Editing a nanobody against a DUF892 family protein

The target was a DUF892 family protein from Nitrososphaerota.

Target sequence: MTLEEGLELIDNYKKGIEKFLETLPEQSVQLGTEMVKTLTMNAKNEIKNLESIEKALKRPPKYESGLSE

Starting nanobody, numbered sequentially along the chain: EVQLLESGGGEVQPGGSLRLSCAASGFTTGVLVMSWYRQAPGKQREWVSYIQRDGTINYAESVKGRFTISRDNAKNTLYLQMSSLRAEDTAVYYCAKISYFLYDPNGRIQLAVWGQGTLVTVKP

The predicted pose of the binder on its target:
């Protein structure tokens, strides 16, 4: 798996979670407000985690340069 | 296709106990929460308890200390152990599975799959 392929998989996963978030408010009557609140918080946290992984994957590996000496 | 089937309902005296089961079939990715809901005659469906993917558990205030949710991942089964039952617990109990990537046969996003329900009757 290339870096570009990995980043594309993360982006597709994020888009799926964003679609879930967009749909959640419509389900407040069926799921209840406590469940919607919990799911909203979990989905937002997962997006933040994915964004942190994206940032880490895009950083150049500076310690590898120092170690190879 | 994901399907959920509840069982274990029945009639019980006040103070009694029942154990509900929810067997899941089919495969889903991105499962977030498995939950129990209930609906008494003439009332709206209300949330009872959930267990999150990471094992975090929560209960509605009306059932805390009396109900215990658990799961057996090897059997793909969710449980609700009900104790100290009261007349107000009489309802049809439903399980639900909530996931990021559930879709109906038409390809539309579907947040939850619901079972058919199992009836619990606590005699007066």
């Amino acid at each position: 798996m290339t870096l570009e392929e990995g980043l594309e998989l993360i982006d597709n996963y994020k888009k799926g979670i964003e679609k879930f978030l967009e749909t959640l408010p419509e389900q407040s009557v069926q799921l209840g407000t406590e469940m919607v609140k919990t799911l909203t918080m979990n989905a937002k946290n997962e997006i933040k985690n994915l964004e942190s992984i994206e940032k880490a994957l895009k950083r150049p590996p500076k310690y590898e340069s120092g170690l190879s000496e | 296709e994901v399907q959920l089937l509840e069982s274990g309902g029945g009639e019980v005296q006040p103070g009694g106990s029942l154990r509900l089961s929810c067997a899941a079939s089919g495969f889903t990715t991105g499962v977030l929460v498995m939950s129990w809901y209930r609906q008494a005659p003439g009332k709206q469906r209300e949330w009872v308890s959930y267990i999150q993917r990471d094992g975090t558990i929560n209960y509605a205030e009306s059932v805390k200390g009396r109900f215990t949710i658990s799961r057996d991942n090897a059997k793909n089964t969710l449980y609700l152990q009900m104790s100290s039952l009261r007349a107000e617990d009489t309802a049809v109990y439903y399980c639900a599975k909530i996931s990021y990537f559930l879709y109906d046969p038409n390809g539309r996003i579907q947040l939850a799959v619901w079972g058919q329900g199992t009836l619990v009757t606590v005699k007066p």

Every structure, and every verdict on whether an edit helped, hurt or preserved binding, was computed rather than measured.

In the first trial, the binder bearing I109H+L111S+A112W was predicted to engage the target less tightly than the parent sequence, here the starting design. All three edits lay in CDR3. Ile109 had rested on target Lys19, Leu111 had covered target Phe20, Thr23, Leu24 and Gln27, and Ala112 had grazed target Leu31. The variant could not be placed reliably. Serine may have left a hydrophobic patch uncovered, or tryptophan may have been too large.

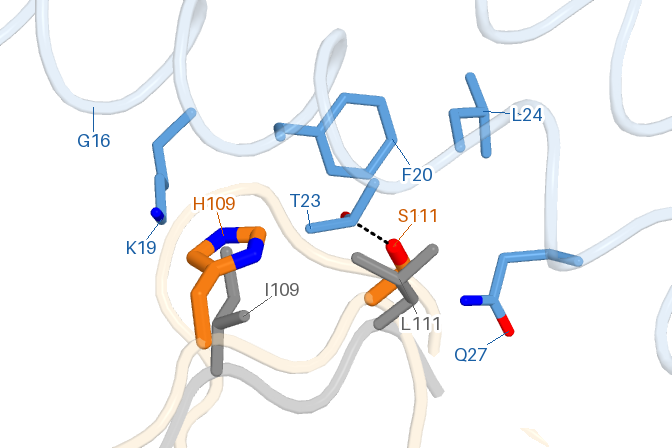
L111S and I109H, with old side chains in gray, new ones in orange and target residues, including Lys19, Phe20 and Gln27, in blue. The close-ups each come from a single predicted structure, whose polar contacts are dashed; some don't hold up in repeat predictions, and the text doesn't count them.

With L111P alone, predicted affinity was about level with that of the parent sequence, and the edit was not kept. Proline still met target Phe20 and Gln27 but no longer reached Thr23 or Leu24. A compact nonpolar ring apparently served about as well as leucine.

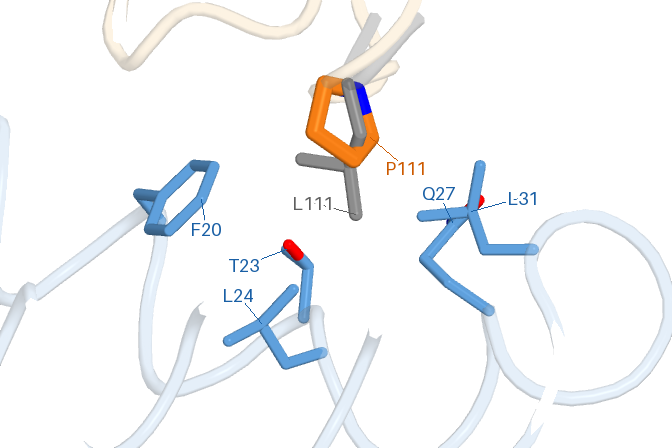
L111P beside target Phe20, Thr23, Leu24 and Gln27.

According to the calculation, F101L probably impaired recognition of the target. This CDR3 phenylalanine had lain against target Tyr13 and Gly16, and the leucine variant had no dependable pose. Glycine leaves a shallow spot on a helix, which a flat ring may cover better than a branched side chain.

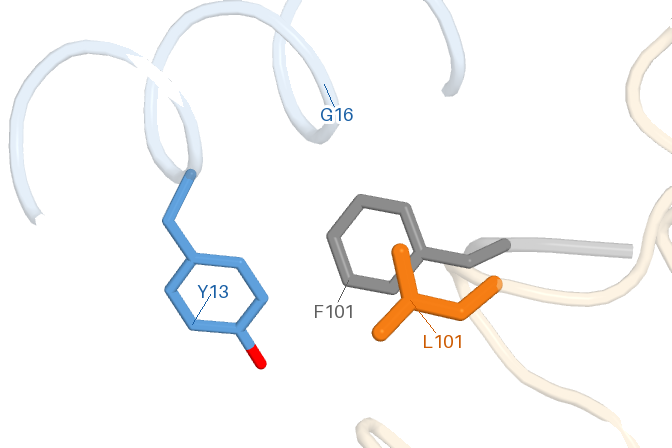
F101L beside target Tyr13 and Gly16.

After L32W+S35Y+Y100F, the complex was expected to form far less readily. In CDR1, Leu32 had touched target Phe20 and Leu39, while Ser35 had just reached target Met35. In CDR3, Tyr100 had sat among target Ile17, Phe20, Ala43 and Glu46, hydrogen bonding to the glutamate. No convincing complex emerged. Phenylalanine cannot make that bond, but crowding by the enlarged CDR1 side chains was also a plausible cause.

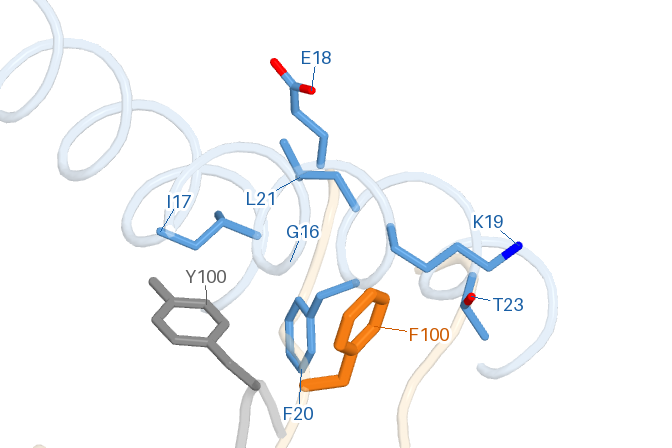
Y100F, with the variant laid onto the earlier design's pose, near target Ile17 and Phe20.

R53I+I109L+L111K was predicted to be detrimental to binding. Replacing Arg53 in CDR2 removed a salt bridge to target Glu46, and binder Tyr100 also stopped packing against that glutamate. Residue 109 moved from target Lys19 to Phe20, while Lys111 held none of the leucine's contacts. The lost charge pair and the vacated hydrophobic patch could both have contributed.

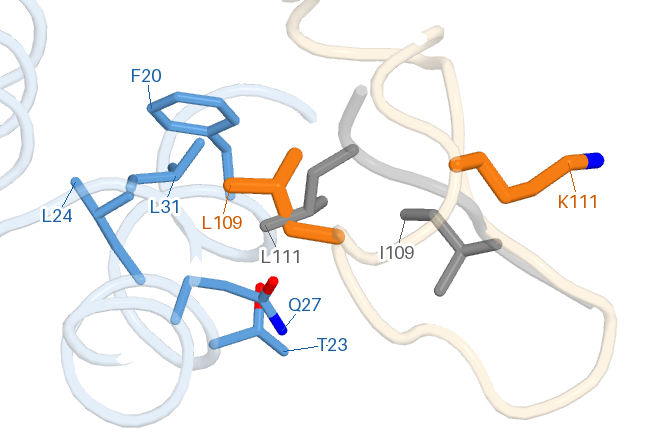
L111K and I109L, with the old binder laid onto the new pose, near target Phe20, Thr23, Leu24 and Gln27.

Variant Y50N+R53G+Y100N was computed to lower affinity greatly. Tyr50 in CDR2 had contacted target Met35 and Thr38, with a hydrogen bond to the latter, and binder Arg53 and Tyr100 had both engaged target Glu46. The variant's position was uncertain, perhaps because so much aromatic surface disappeared along with the salt bridge. The starting design remained the parent sequence.

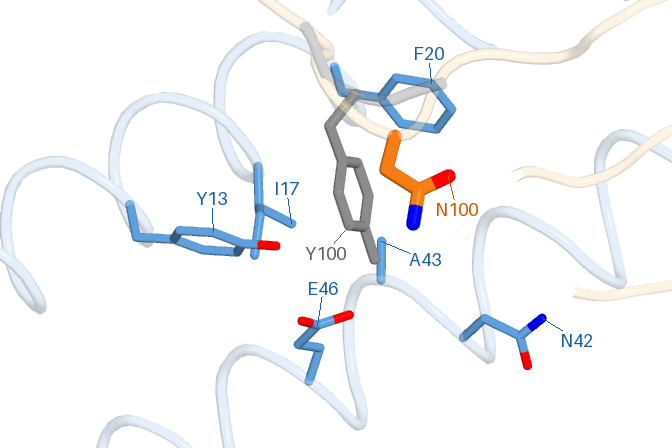
Y100N, with the variant laid onto the earlier design's pose, near target Ile17, Phe20, Ala43 and Glu46.

The binder bearing T28I+T29F+L111P was predicted to engage the target more tightly, and it became the parent sequence. Positions 28 and 29 in CDR1 made no lasting target contact before or after. Pro111 again met target Phe20 and Gln27, and binder Tyr50 lost its packing against target Thr38. Since L111P alone had been about neutral, the CDR1 pair presumably mattered, by itself or together with the proline, but the contacts did not show how.

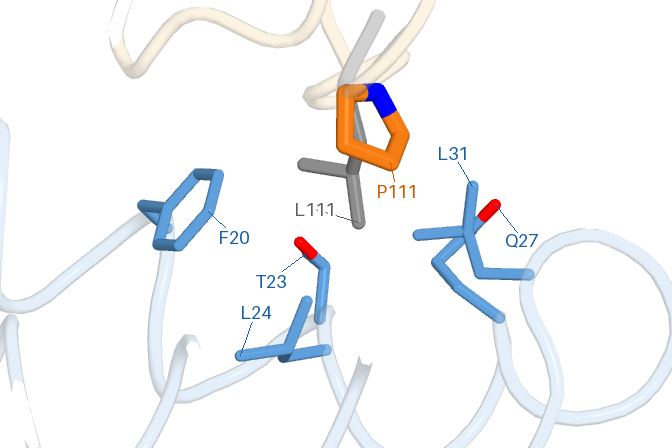
L111P near target Phe20, Gln27 and Leu31.

With R108N+I109Y+Q110T, predicted affinity rose, and all three CDR3 edits were carried forward. Tyr109 lay against target Lys19, Phe20 and Thr23, as isoleucine had in the parent sequence, and Thr110 brushed target Gln27. Binder Tyr100 gained contact with target Tyr13, and Pro111 with target Thr23 and Leu24. The salt bridge from Arg108 to target Glu26 was lost, as was a hydrogen bond from binder Gln52 to target Asn42. Closer seating of the loop may have outweighed those polar losses, though no single edit could be credited.

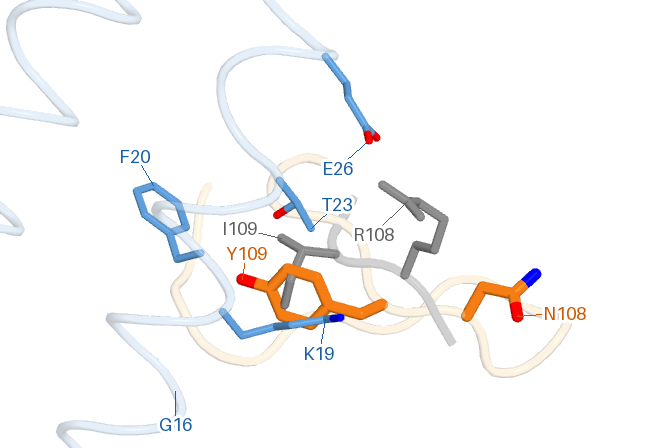
I109Y and R108N near target Lys19, Phe20, Thr23 and Glu26.

As modelled, L32P+P105S+P111R probably impaired recognition severely. Pro32 gave up the leucine's contact with target Phe20, while position 105 in CDR3 stayed off the interface. Arg111 still touched target Phe20 and Gln27 and hydrogen bonded to Thr23, but left Leu24. Binder Ile98 and Tyr109 also came away from Phe20. New contacts from binder Trp47 to target Glu34 and from Tyr50 to target Thr38 did not compensate, which suggested that covering Phe20 mattered more.

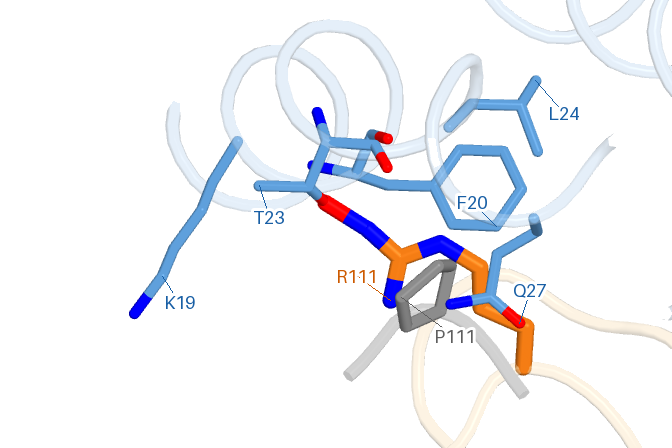
P111R beside target Phe20, Thr23, Leu24 and Gln27.

After S99L, the complex was expected to form far less readily. Ser99 in CDR3 had only skimmed target Phe20, yet the variant could not be positioned with any certainty. The serine lay between binder Ile98 and Tyr100, so a larger side chain may have disturbed the loop that presented them.

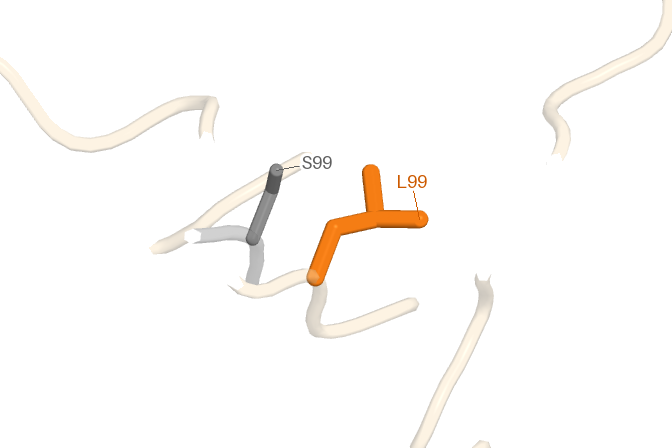
S99L, with no target residue close enough to be drawn.

L102N was predicted to be beneficial for binding, and it joined the parent sequence. Neither leucine nor asparagine at this CDR3 position touched the target consistently, so the contacts did not explain the gain. A polar residue might simply have suited this part of the loop better.

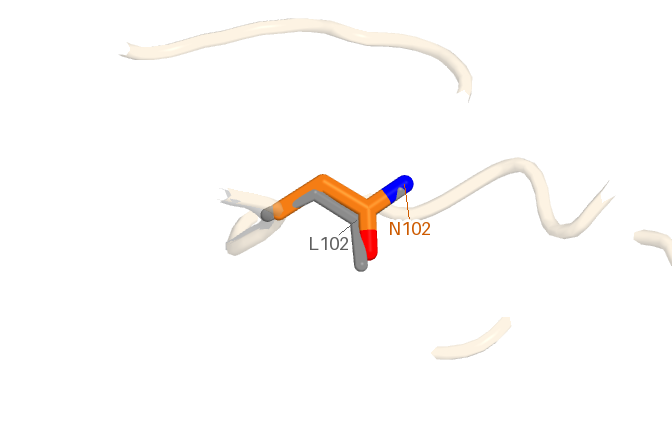
L102N, with no target residue near enough to show.

Variant A112Y was computed to lower affinity sharply. The alanine had rested on target Leu31. Tyrosine kept that contact, reached target Gln27 and Gln30, and hydrogen bonded to Gln27, while binder Val33 picked up target Met35. However, binder Pro111 left target Leu24, and Arg53 lost a hydrogen bond that it had been making to target Tyr13. The large ring may have won its local contacts at the expense of the wider fit.

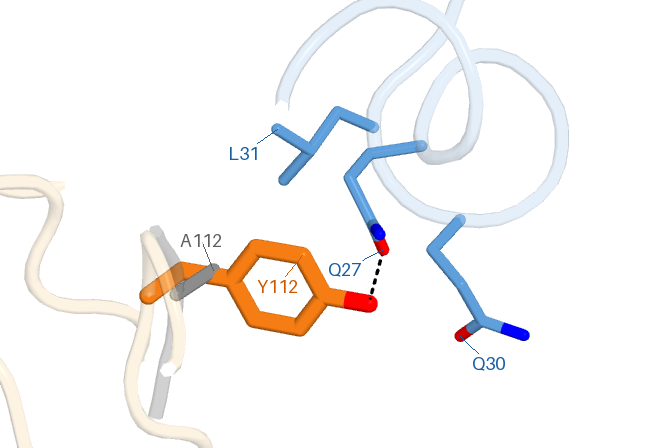
A112Y beside target Gln27, Gln30 and Leu31.

The binder bearing I98V+F101P+Y109A was predicted to engage the target far less tightly than the parent sequence. Ile98 had sat among target Phe20, Leu31, Met35 and Leu39, while the rings of Phe101 and Tyr109 had lined the target helix from Tyr13 to Thr23. No trustworthy pose was found. Each edit shrank a side chain used in packing, and the proline may also have reshaped CDR3.

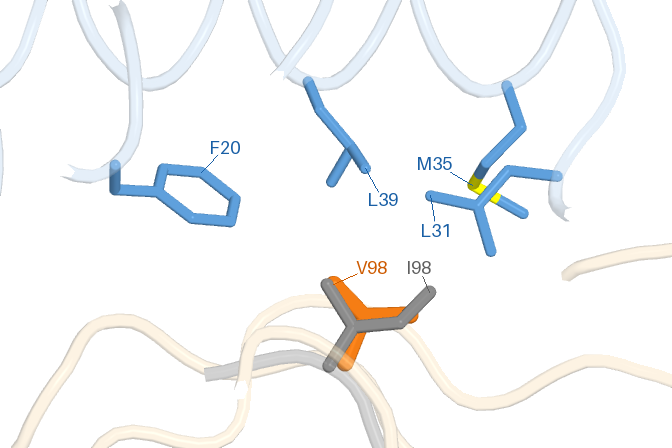
I98V among target Phe20, Leu31, Met35 and Leu39.

With S35G+I98L+F101Y, predicted affinity fell steeply. Gly35 lost the serine's slight touch on target Met35. Leu98 kept target Leu31 and Leu39 but lost Phe20 and Met35, and Tyr101 kept target Tyr13 but lost Gly16. Binder Val33 gained contact with Met35, while the hydrogen bond from Arg53 to Tyr13 disappeared. The edits at 98 and 101 were chemically conservative, so exact shape seemed important, although the glycine could also have loosened the binder.

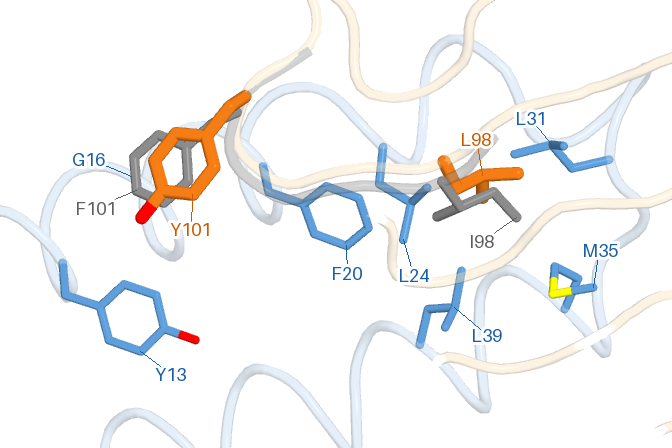
I98L and F101Y near target Tyr13, Gly16, Phe20, Leu31, Met35 and Leu39.

By the calculation, Y100R probably did severe damage to recognition. The tyrosine had nestled among target Tyr13, Ile17, Phe20, Ala43 and Glu46, hydrogen bonding to the last. Arginine could in principle pair with that glutamate, but no reliable complex resulted. This largely nonpolar site appeared to need more than a complementary charge.

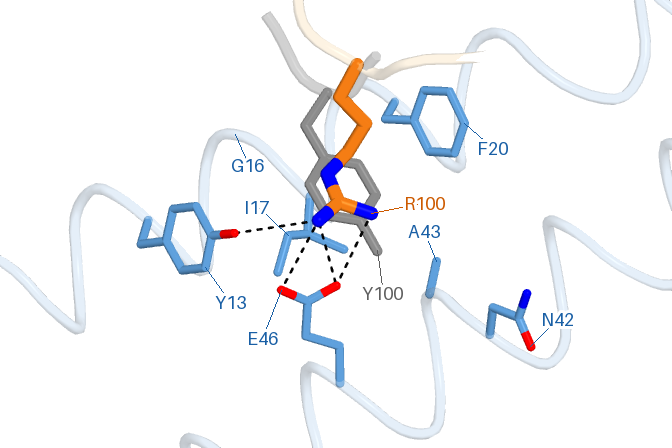
Y100R near target Tyr13, Ile17, Phe20, Ala43 and Glu46.

After F29Y+S99R+A112R, the complex was expected to form much less readily. Binder Phe29 had made no persistent contact, whereas Ser99 and Ala112 had lain by target Phe20 and Leu31, respectively. The variant's pose was unresolved. Enlarging either small residue alone had already been costly, so the long, charged arginines were the likelier cause.

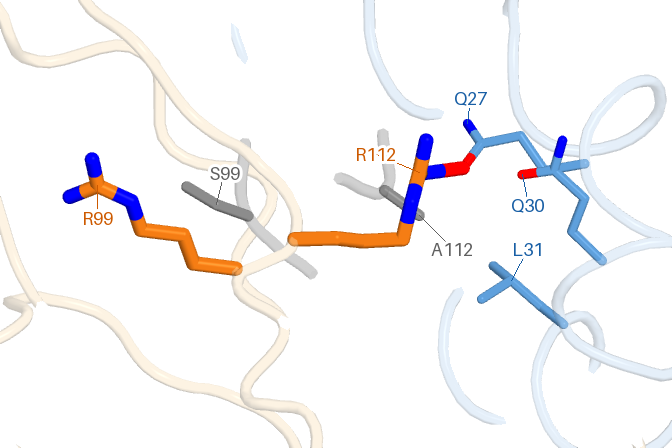
A112R and S99R, shown with target Gln27, Gln30 and Leu31.

S99N was predicted to be strongly detrimental to binding. Asparagine grazed target Phe20 just as serine had, but binder Ile98 lost contact with target Leu31, and Arg53 lost its hydrogen bond to target Tyr13. Nonpolar, charged and neutral polar replacements had now all accompanied large losses, pointing to a constraint of size or loop geometry at position 99.

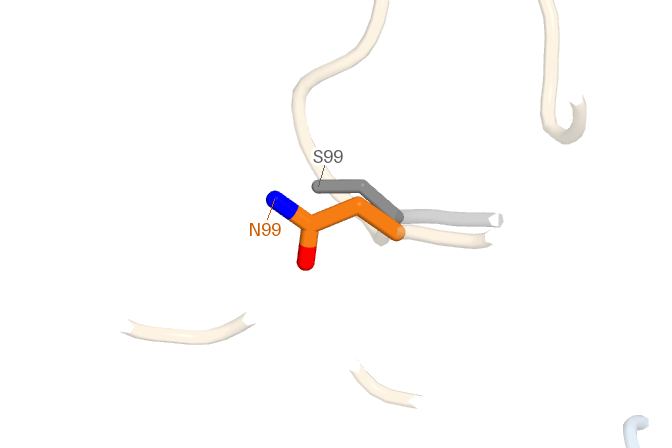
S99N, with no target residue within drawing range.

The best design was the one produced by the L102N trial, carrying T28I+T29F+L102N+R108N+I109Y+Q110T+L111P. It was predicted to bind far better than the starting nanobody, and its interface was modelled with confidence.

Final sequence: EVQLLESGGGEVQPGGSLRLSCAASGFIFGVLVMSWYRQAPGKQREWVSYIQRDGTINYAESVKGRFTISRDNAKNTLYLQMSSLRAEDTAVYYCAKISYFNYDPNGNYTPAVWGQGTLVTVKP

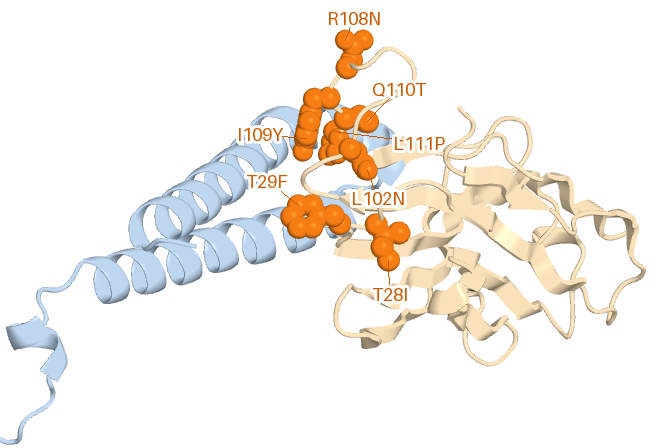
The whole final complex, with the target in pale blue, the binder in pale orange and side chains that differ from the start as orange spheres.

The predictions favored a binder whose CDR3 fitted closely over the target's hydrophobic helical surface around Phe20. Binder position 98 was best served by isoleucine, spanning target Phe20, Leu31, Met35 and Leu39. Position 100 favored tyrosine, with a ring for packing and a hydroxyl for target Glu46, and position 101 favored phenylalanine against target Tyr13 and Gly16. Position 111 accepted nonpolar proline or leucine, and tyrosine at 109 covered target Lys19, Phe20 and Thr23. Around this core, binder Leu32 touched Phe20, Tyr50 met Met35, and Arg53 linked Glu46 and Tyr13, while the untested framework residues Tyr37, Arg45 and Trp114 held the region of target Gln30 and Leu31. The preferences at 32, 50, 53, 98 and 109 were less certain because they rested on combined edits.

The predictions argued against enlarging binder Ser99 or Ala112, giving up the rings at 100 or 101 and, more tentatively, placing polar or charged residues at 111. New hydrogen bonds did not rescue variants that lost packing elsewhere. Binder positions off the interface also counted, since asparagine at 102 and the hydrophobic pair at 28 and 29 came with predicted gains that direct contacts did not explain.